# Substitutions in a nanobody directed at ribosomal protein bS16

The starting design was a 123-residue nanobody (VHH), modelled with its CDR2 and CDR3 loops against bS16, a protein of the bacterial small ribosomal subunit.

Target sequence: MVKIRLTRVGAKNKPAYRIVAMDSREPRDGKHLEILGFYDPKTDPATIQLKEERILYWLSQGAQPTDTVLSILKRYGVWDKFLAMKKSAKSSA

Starting nanobody sequence: QVQLQESGGGLVQAGGSLRVSCAASGRDSRRYIMAWFRQAPGKEREFLAAMNSRGRPVYGDSVRGRFTISRDYAKNSVDLQLDGLRPEDTAVYYCAAFRDTIIATTSSAYSYWGQGTQVTVSS

The predicted pose of the binder on its target:
């Protein structure tokens, strides 16, 4: 099972995060399948990069976002886009 | 409620410069992140630059060093200076806004959009 999760990167006092697709059997700091985004909360401006098309691909394959990732996807409009794609695919089937 | 209107697009020769401007209206528009995107025919909207409410900019990788974003709070406008233009810069340039403290580079994050202004770079 593939999860979409945050992994912490950067120095101890300067954390940043990657959003990754990852096999659920891997430890949280283990090997990831694909980097899907990056979040740096400590800079001004703080930035978030989302590889929207790749996130949508993994979601369509049944990948499960963690609660934190789901909140991010909702905040930045990616989850609503996924739901619209899912509804469209169901109607066509 | 935020409304955005772009201006300043046009035809320019390769190597030339243009300045596109985005006028914002709305009482709280000063608190919004303001961004520029572009869309060439048949392509997805591409993030170019954004500025947070404190005037701190972020640039997309493809335009770093060539484009400069600036914000005029008195005029409530956000401008993008386009230097060293090339034919591949030909696109519709869009202004966008959303209310957040974190700059997002994905177009799906942005709540308000202008109508766009055409920039055409001839060879």
């Amino acid at each position: 099972m593939v999860k979409i999760r945050l992994t912490r990167v950067g120095a101890k006092n300067k954390p940043a995060y990657r959003i990754v697709a990852m096999d659920s059997r891997e430890p949280r700091d283990g090997k990831h399948l694909e980097i899907l985004g990056f979040y740096d909360p400590k800079t001004d401006p703080a930035t978030i990069q989302l590889k929207e098309e790749r996130i949508l691909y993994w979601l369509s394959q049944g990948a499960q976002p963690t609660d934190t990732v789901l909140s991010i996807l909702k905040r930045y409009g990616v989850w609503d886009k996924f739901l619209a794609m899912k509804k469209s695919a169901k109607s066509s089937a | 409620q935020v409304q955005l209107q772009e201006s300043g697009g046009g035809l320019v020769q390769a190597g030339g410069s243009l300045r596109v401007s985005c006028a914002a209206s709305g009482r709280d528009s000063r608190r919004y992140i303001m961004a520029w995107f572009r869309q060439a025919p048949g392509k997805e909207r591409e993030f170019l630059a954004a500025m947070n409410s404190r005037g701190r900019p972020v640039y997309g990788d493809s335009v770093r060093g060539r484009f400069t974003i600036s914000r005029d709070y008195a005029k409530n406008s956000v401008d993008l200076q386009l230097d060293g233009l090339r034919p591949e810069d030909t696109a519709v340039y869009y202004c966008a806004a959303f209310r957040d403290t974190i700059i997002a580079t994905t177009s799906s994050a942005y709540s308000y959009w202008g109508q766009g202004t055409q920039v055409t770079v001839s060879s």

Residues are numbered sequentially along each chain, not by an antibody scheme. In CDR2, Asn52 hydrogen-bonded to target Asp44, Arg54 and Arg56 formed salt bridges with the same loop residue, and Val58 rested against target Pro45 and Thr47. CDR3 followed the adjoining target segment, with the backbone of Ile103 and Thr105 bonded to that of target Ala46 and Ile48, and binder Ile102 nestled beside target Tyr39. Facing the target's helices, binder Asp100 paired with Arg75, binder Thr106 and Ser108 hydrogen-bonded to Glu52, and binder Phe98, Ala104 and Ala109 lay against Tyr76.

All structures and outcomes described here are computed predictions, and none was tested by experiment.

## 1. Candidate R54F+S108Y

The predicted affinity class for R54F+S108Y was compromised. Binder Arg54 had formed a salt bridge with target Asp44, while binder Ser108 had hydrogen-bonded to target Glu52 and the Tyr76 backbone. The candidate could not be placed reliably, so its contacts were unknown. Either the lost charge or the added bulk may have been responsible, and the starting design remained the parent sequence.

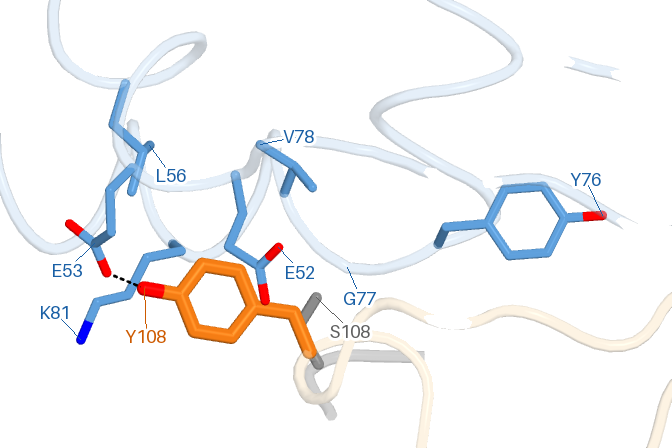
S108Y is shown with the old side chain in gray, the new one in orange, and target residues including Glu52, Tyr76 and Gly77 in blue. These views use one predicted model apiece and draw its polar contacts as dashes; a bond that most other predictions lack is treated as absent in the text.

## 2. Candidate P57Y

P57Y was predicted to leave the binder about as potent at binding the target as the parent sequence. Proline and tyrosine alike only grazed target Pro45, suggesting that this CDR2 side chain contributed little to the interface. The substitution was not kept.

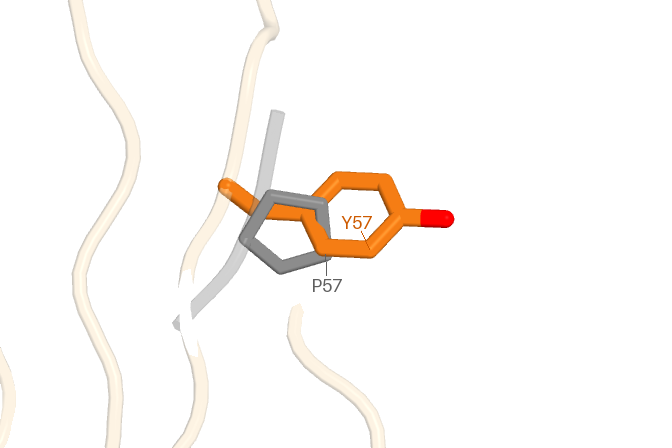
P57Y is shown with no target residue near enough to be drawn.

## 3. Candidate R56K+T106H

The affinity of R56K+T106H was estimated to be higher than that of the parent sequence. Binder Lys56 preserved the salt bridge to target Asp44 and the contact with Pro45. In CDR3, His106 gave up threonine's hydrogen bond to target Glu52, instead lying against Leu50 and Glu52 and bonding to the target backbone at Leu50 and Tyr76.

Contacts around target Tyr76 also shifted: binder Asp100 gained a hydrogen bond to it, while binder Ala104 lost contact and Ser108 and Ala109 lost their bonds to its backbone. Histidine's ring may have suited the site by offering both surface and polar atoms, but neither substitution was tested alone. Both were carried forward.

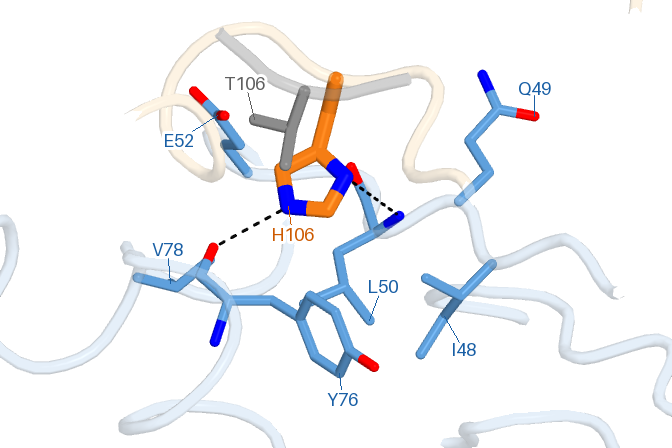
T106H is shown among target residues including Leu50, Glu52 and Tyr76.

## 4. Candidate A109I

For A109I, the computed affinity class was severely compromised. Ala109 of CDR3 had sat against target Tyr76, and no dependable binding geometry emerged with isoleucine. A space suited to a methyl group probably could not accept the larger, branched side chain. Alanine was retained.

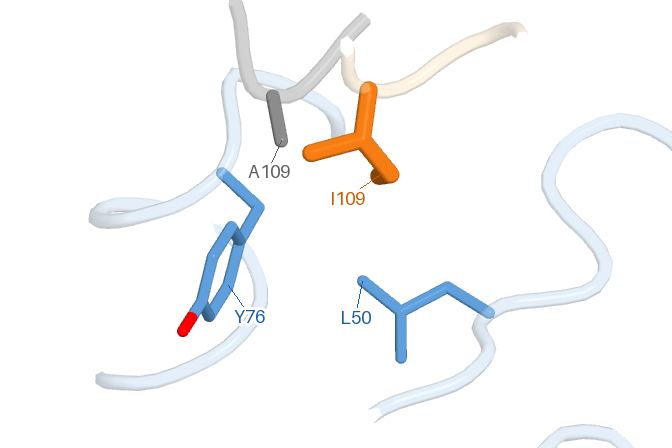
A109I is shown beside target Leu50 and Tyr76.

## 5. Candidate V58L+T101D

V58L+T101D was expected to make the nanobody a more potent binder than the parent sequence. Binder Val58 had touched target Pro45 and Thr47, whereas Leu58 leaned on Thr47 alone. Binder position 101 stayed peripheral, exchanging a faint contact with target Arg75 for one with Ala46, and binder His106 lost its bond to the target Leu50 backbone. These contacts did not explain the gain. Both substitutions entered the parent sequence.

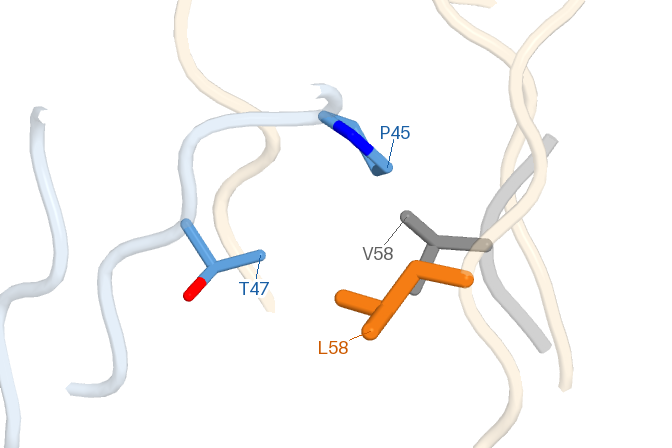
V58L is shown beside target Pro45 and Thr47.

## 6. Candidate K56E+D100S

The affinity of K56E+D100S was estimated to be far lower than that of the parent sequence. In the parent, binder Lys56 now lay against target Asp44 and Pro45, and binder Asp100 engaged target Arg75 and Tyr76. The candidate gave no trustworthy complex and was discarded. Glutamate may have repelled target Asp44, and serine could not supply a salt bridge to Arg75, but these effects were not separated.

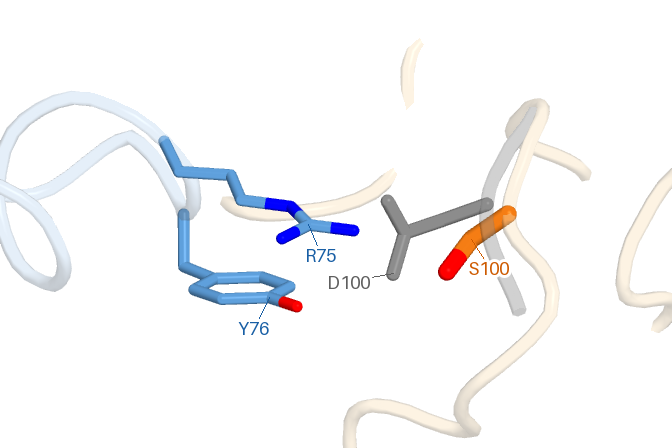
D100S is shown near target Arg75 and Tyr76, with the variant laid onto the earlier design's pose.

## 7. Candidate L58I+I103L

The modelled affinity class for L58I+I103L was severely compromised. Binder Leu58 had contacted target Thr47, and binder Ile103 had covered target Pro45 while making backbone bonds to Ala46 and Ile48. The candidate's placement was uncertain, and it was not kept. Because each substitution merely moved a branch point, side-chain shape apparently mattered at one or both sites.

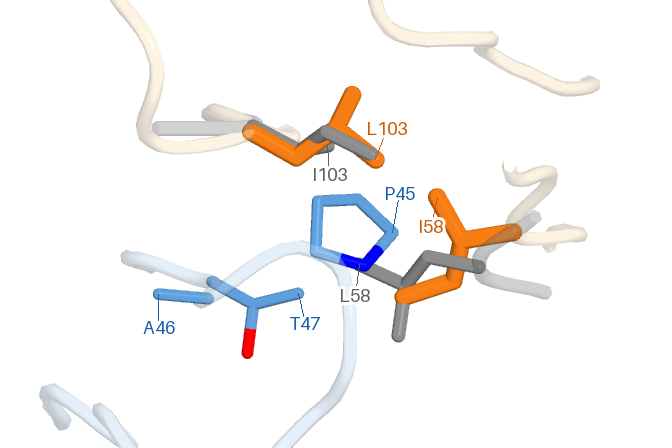
L58I+I103L is shown with target Pro45, Ala46 and Thr47.

## 8. Candidate K56Y+I103G

K56Y+I103G was predicted to render the nanobody much less potent at binding than the parent sequence. Both original residues had touched target Pro45, and the candidate could not be positioned with confidence. Glycine removed a hydrophobic side chain and may have loosened the CDR3 backbone paired with the target, while tyrosine removed a positive charge near target Asp44. Neither was adopted.

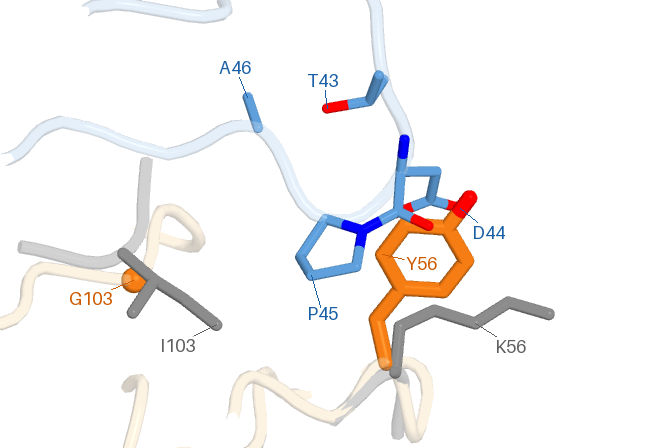
K56Y+I103G is shown near target Thr43, Asp44, Pro45 and Ala46, with the variant laid onto the earlier design's pose.

## 9. Candidate K56Y

The affinity of K56Y alone was estimated to be lower than that of the parent sequence. Binder Tyr56 still lay against target Asp44 and Pro45, so lysine's advantage plausibly came from its charge. The milder decline than in candidate 8 suggested that I103G had added its own penalty there. Lysine was retained.

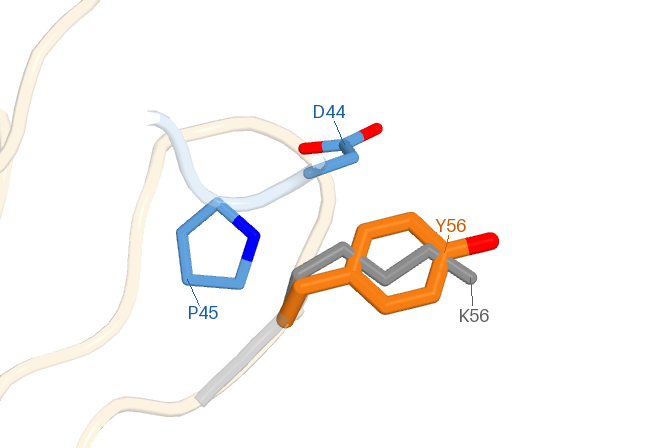
K56Y is shown beside target Asp44 and Pro45.

## 10. Candidate N52L+L58I

The predicted affinity class for N52L+L58I was severely compromised. Binder Ile58 kept the contact with target Thr47, but binder Leu52 touched target Pro45 instead of hydrogen-bonding to Asp44. Binder Arg54 also lost its salt bridge, and Lys56 came away from the target loop. Asn52 may therefore have positioned its CDR2 neighbours, although a cost from L58I could not be excluded. The parent sequence stood.

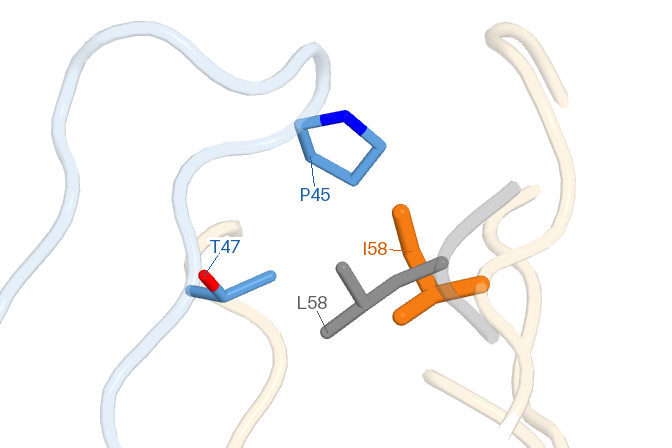
L58I is shown beside target Pro45 and Thr47.

## 11. Candidate I102V

I102V was expected to make the nanobody more potent at binding than the parent sequence. In CDR3, valine kept isoleucine's contacts with target Tyr39, Ala46, Thr47 and Ile48 and also met Tyr76. The smaller side chain may have let the loop settle more closely between strand and helix. The substitution was carried forward.

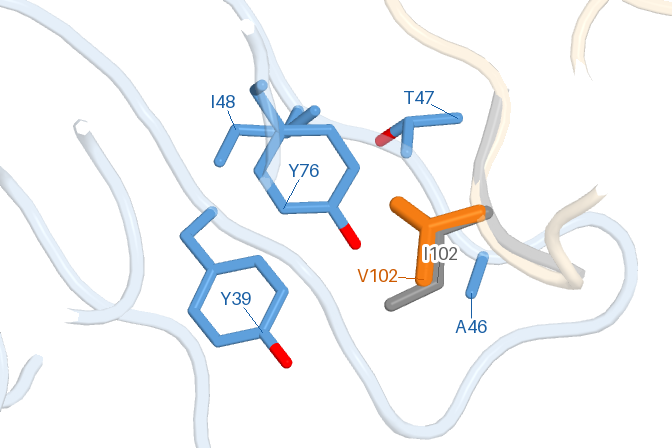
I102V is shown among target Tyr39, Ala46, Thr47, Ile48 and Tyr76.

## 12. Candidate L58G+D101N

The estimated affinity of L58G+D101N fell below that of the parent sequence. Binder Gly58 lost leucine's contact with target Thr47 and scarcely reached Pro45. Binder Asn101 remained marginal, brushing target Ala46 and Arg75. The missing leucine side chain offered the more visible explanation, though the lost charge might also have mattered. The candidate was dropped.

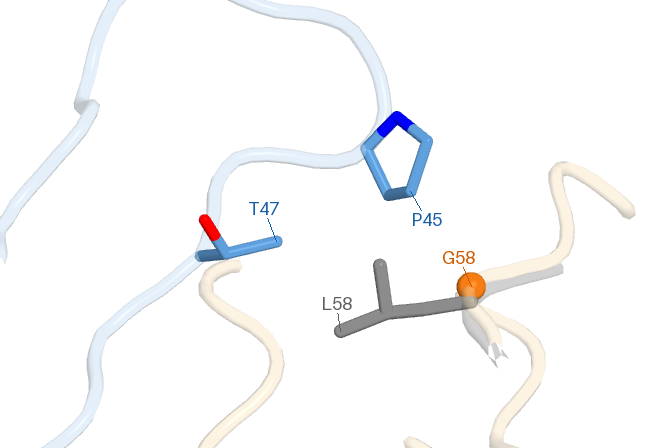
L58G is shown beside target Pro45 and Thr47.

## 13. Candidate D100Q+V102I

For D100Q+V102I, the computed affinity class was severely compromised. Binder Gln100 still touched target Arg75 and Tyr76, but without aspartate's salt bridge or hydrogen bond. Restoring binder Ile102 removed that position's contact with target Tyr76. The decline exceeded the earlier gain from I102V, suggesting that the lost polar interactions also counted. The parent sequence was unchanged.

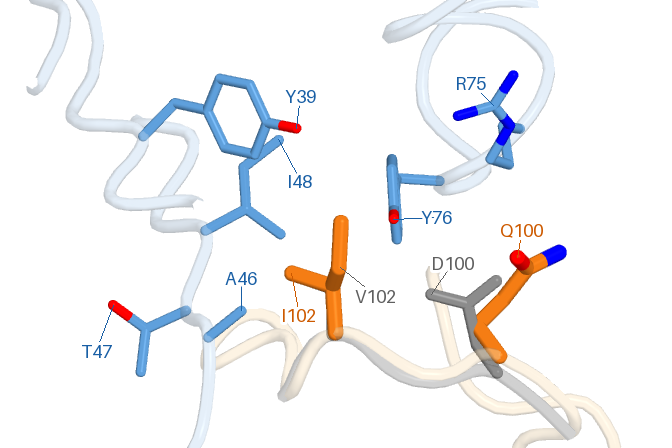
D100Q+V102I is shown with target residues including Tyr39, Ile48, Arg75 and Tyr76.

## 14. Candidate N52K

N52K was predicted to leave the nanobody less potent at binding than the parent sequence. Binder Lys52 lost the hydrogen bond to target Asp44 and only skimmed Pro45. As in candidate 10, binder Arg54 and Lys56 lost their interactions with that loop. A short, well-placed amide apparently served better here than a longer side chain with complementary charge, and asparagine was kept.

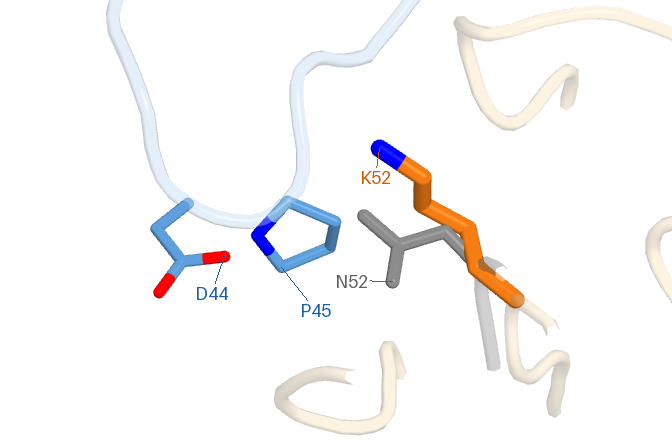
N52K is shown beside target Asp44 and Pro45.

## 15. Candidate K56H+H106Y

The affinity of K56H+H106Y was estimated to be far below that of the parent sequence. Binder His56 hydrogen-bonded to target Asp44 but left Pro45. Binder Tyr106 spread over target Ile48, Gln49, Leu50 and Glu52 without histidine's bond to the Tyr76 backbone, and binder Val102 and Ala109 also lost target Tyr76.

An unfavorable approach between framework Glu44 and target Glu53 disappeared, but this did not rescue the candidate. The looser hold on target Tyr76, the reduced charge at binder position 56, or both may have been responsible. Neither substitution was kept.

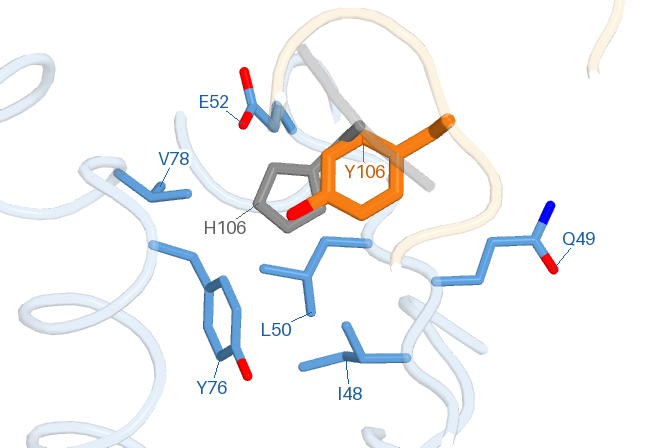
H106Y is shown among target residues including Ile48, Gln49, Leu50, Glu52 and Tyr76.

## 16. Candidate N52S+D100E

The modelled affinity class for N52S+D100E was severely compromised. Binder Ser52 touched target Pro45 rather than bonding to Asp44, and binder Lys56 lost its contact with that proline. Binder Glu100 preserved the salt bridge to target Arg75 but no longer engaged Tyr76. Similar chemistry thus seemed insufficient when side-chain length changed, although the loss could not be apportioned. The candidate was not adopted.

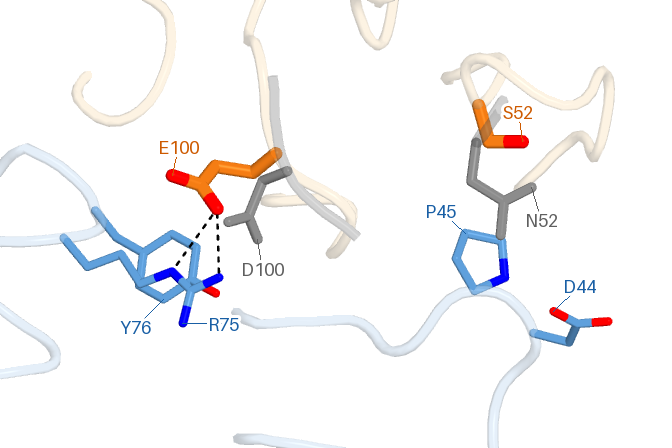
N52S+D100E is shown with target Asp44, Pro45, Arg75 and Tyr76.

## Final design and target preferences

The best design was candidate 11, which carried R56K+V58L+T101D+I102V+T106H relative to the start. Its predicted affinity was far higher than that of the starting design, and its interface was modelled with confidence.

Final nanobody sequence: QVQLQESGGGLVQAGGSLRVSCAASGRDSRRYIMAWFRQAPGKEREFLAAMNSRGKPLYGDSVRGRFTISRDYAKNSVDLQLDGLRPEDTAVYYCAAFRDDVIATHSSAYSYWGQGTQVTVSS

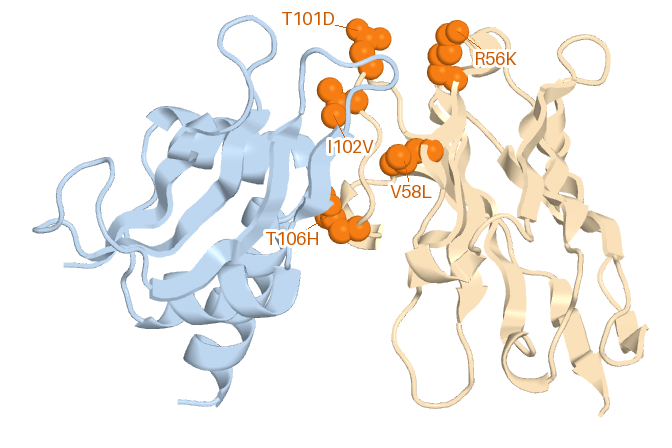
The whole final complex is shown with the target in pale blue, the binder in pale orange, and side chains that differ from the start as orange spheres.

At the target's Asp44–Pro45 loop, the predictions favored a CDR2 with a hydrogen-bonding asparagine at position 52 and positive side chains at 54 and 56, with leucine at 58 reaching target Thr47. Every replacement of binder Asn52 lost its hydrogen bond and disturbed neighbouring contacts.

Along target Ala46 to Ile48, they favored backbone pairing through binder Ile103 and Thr105, beside a compact valine at 102. At the target's helices, they favored binder Asp100 engaging both Arg75 and Tyr76, binder His106 bonding to the Tyr76 backbone, and small residues at binder positions 108 and 109. Single substitutions supported the preferences at binder positions 52, 56, 102 and 109, while the others rested on paired substitutions or modelled contacts.

The predictions disfavored removing complementary charges, trimming hydrophobic contacts to glycine, enlarging the small CDR3 residues, and giving up contacts with target Tyr76 from binder positions 100, 102 and 106. Even conservative exchanges could be costly, so side-chain length and branching appeared to matter alongside chemical class.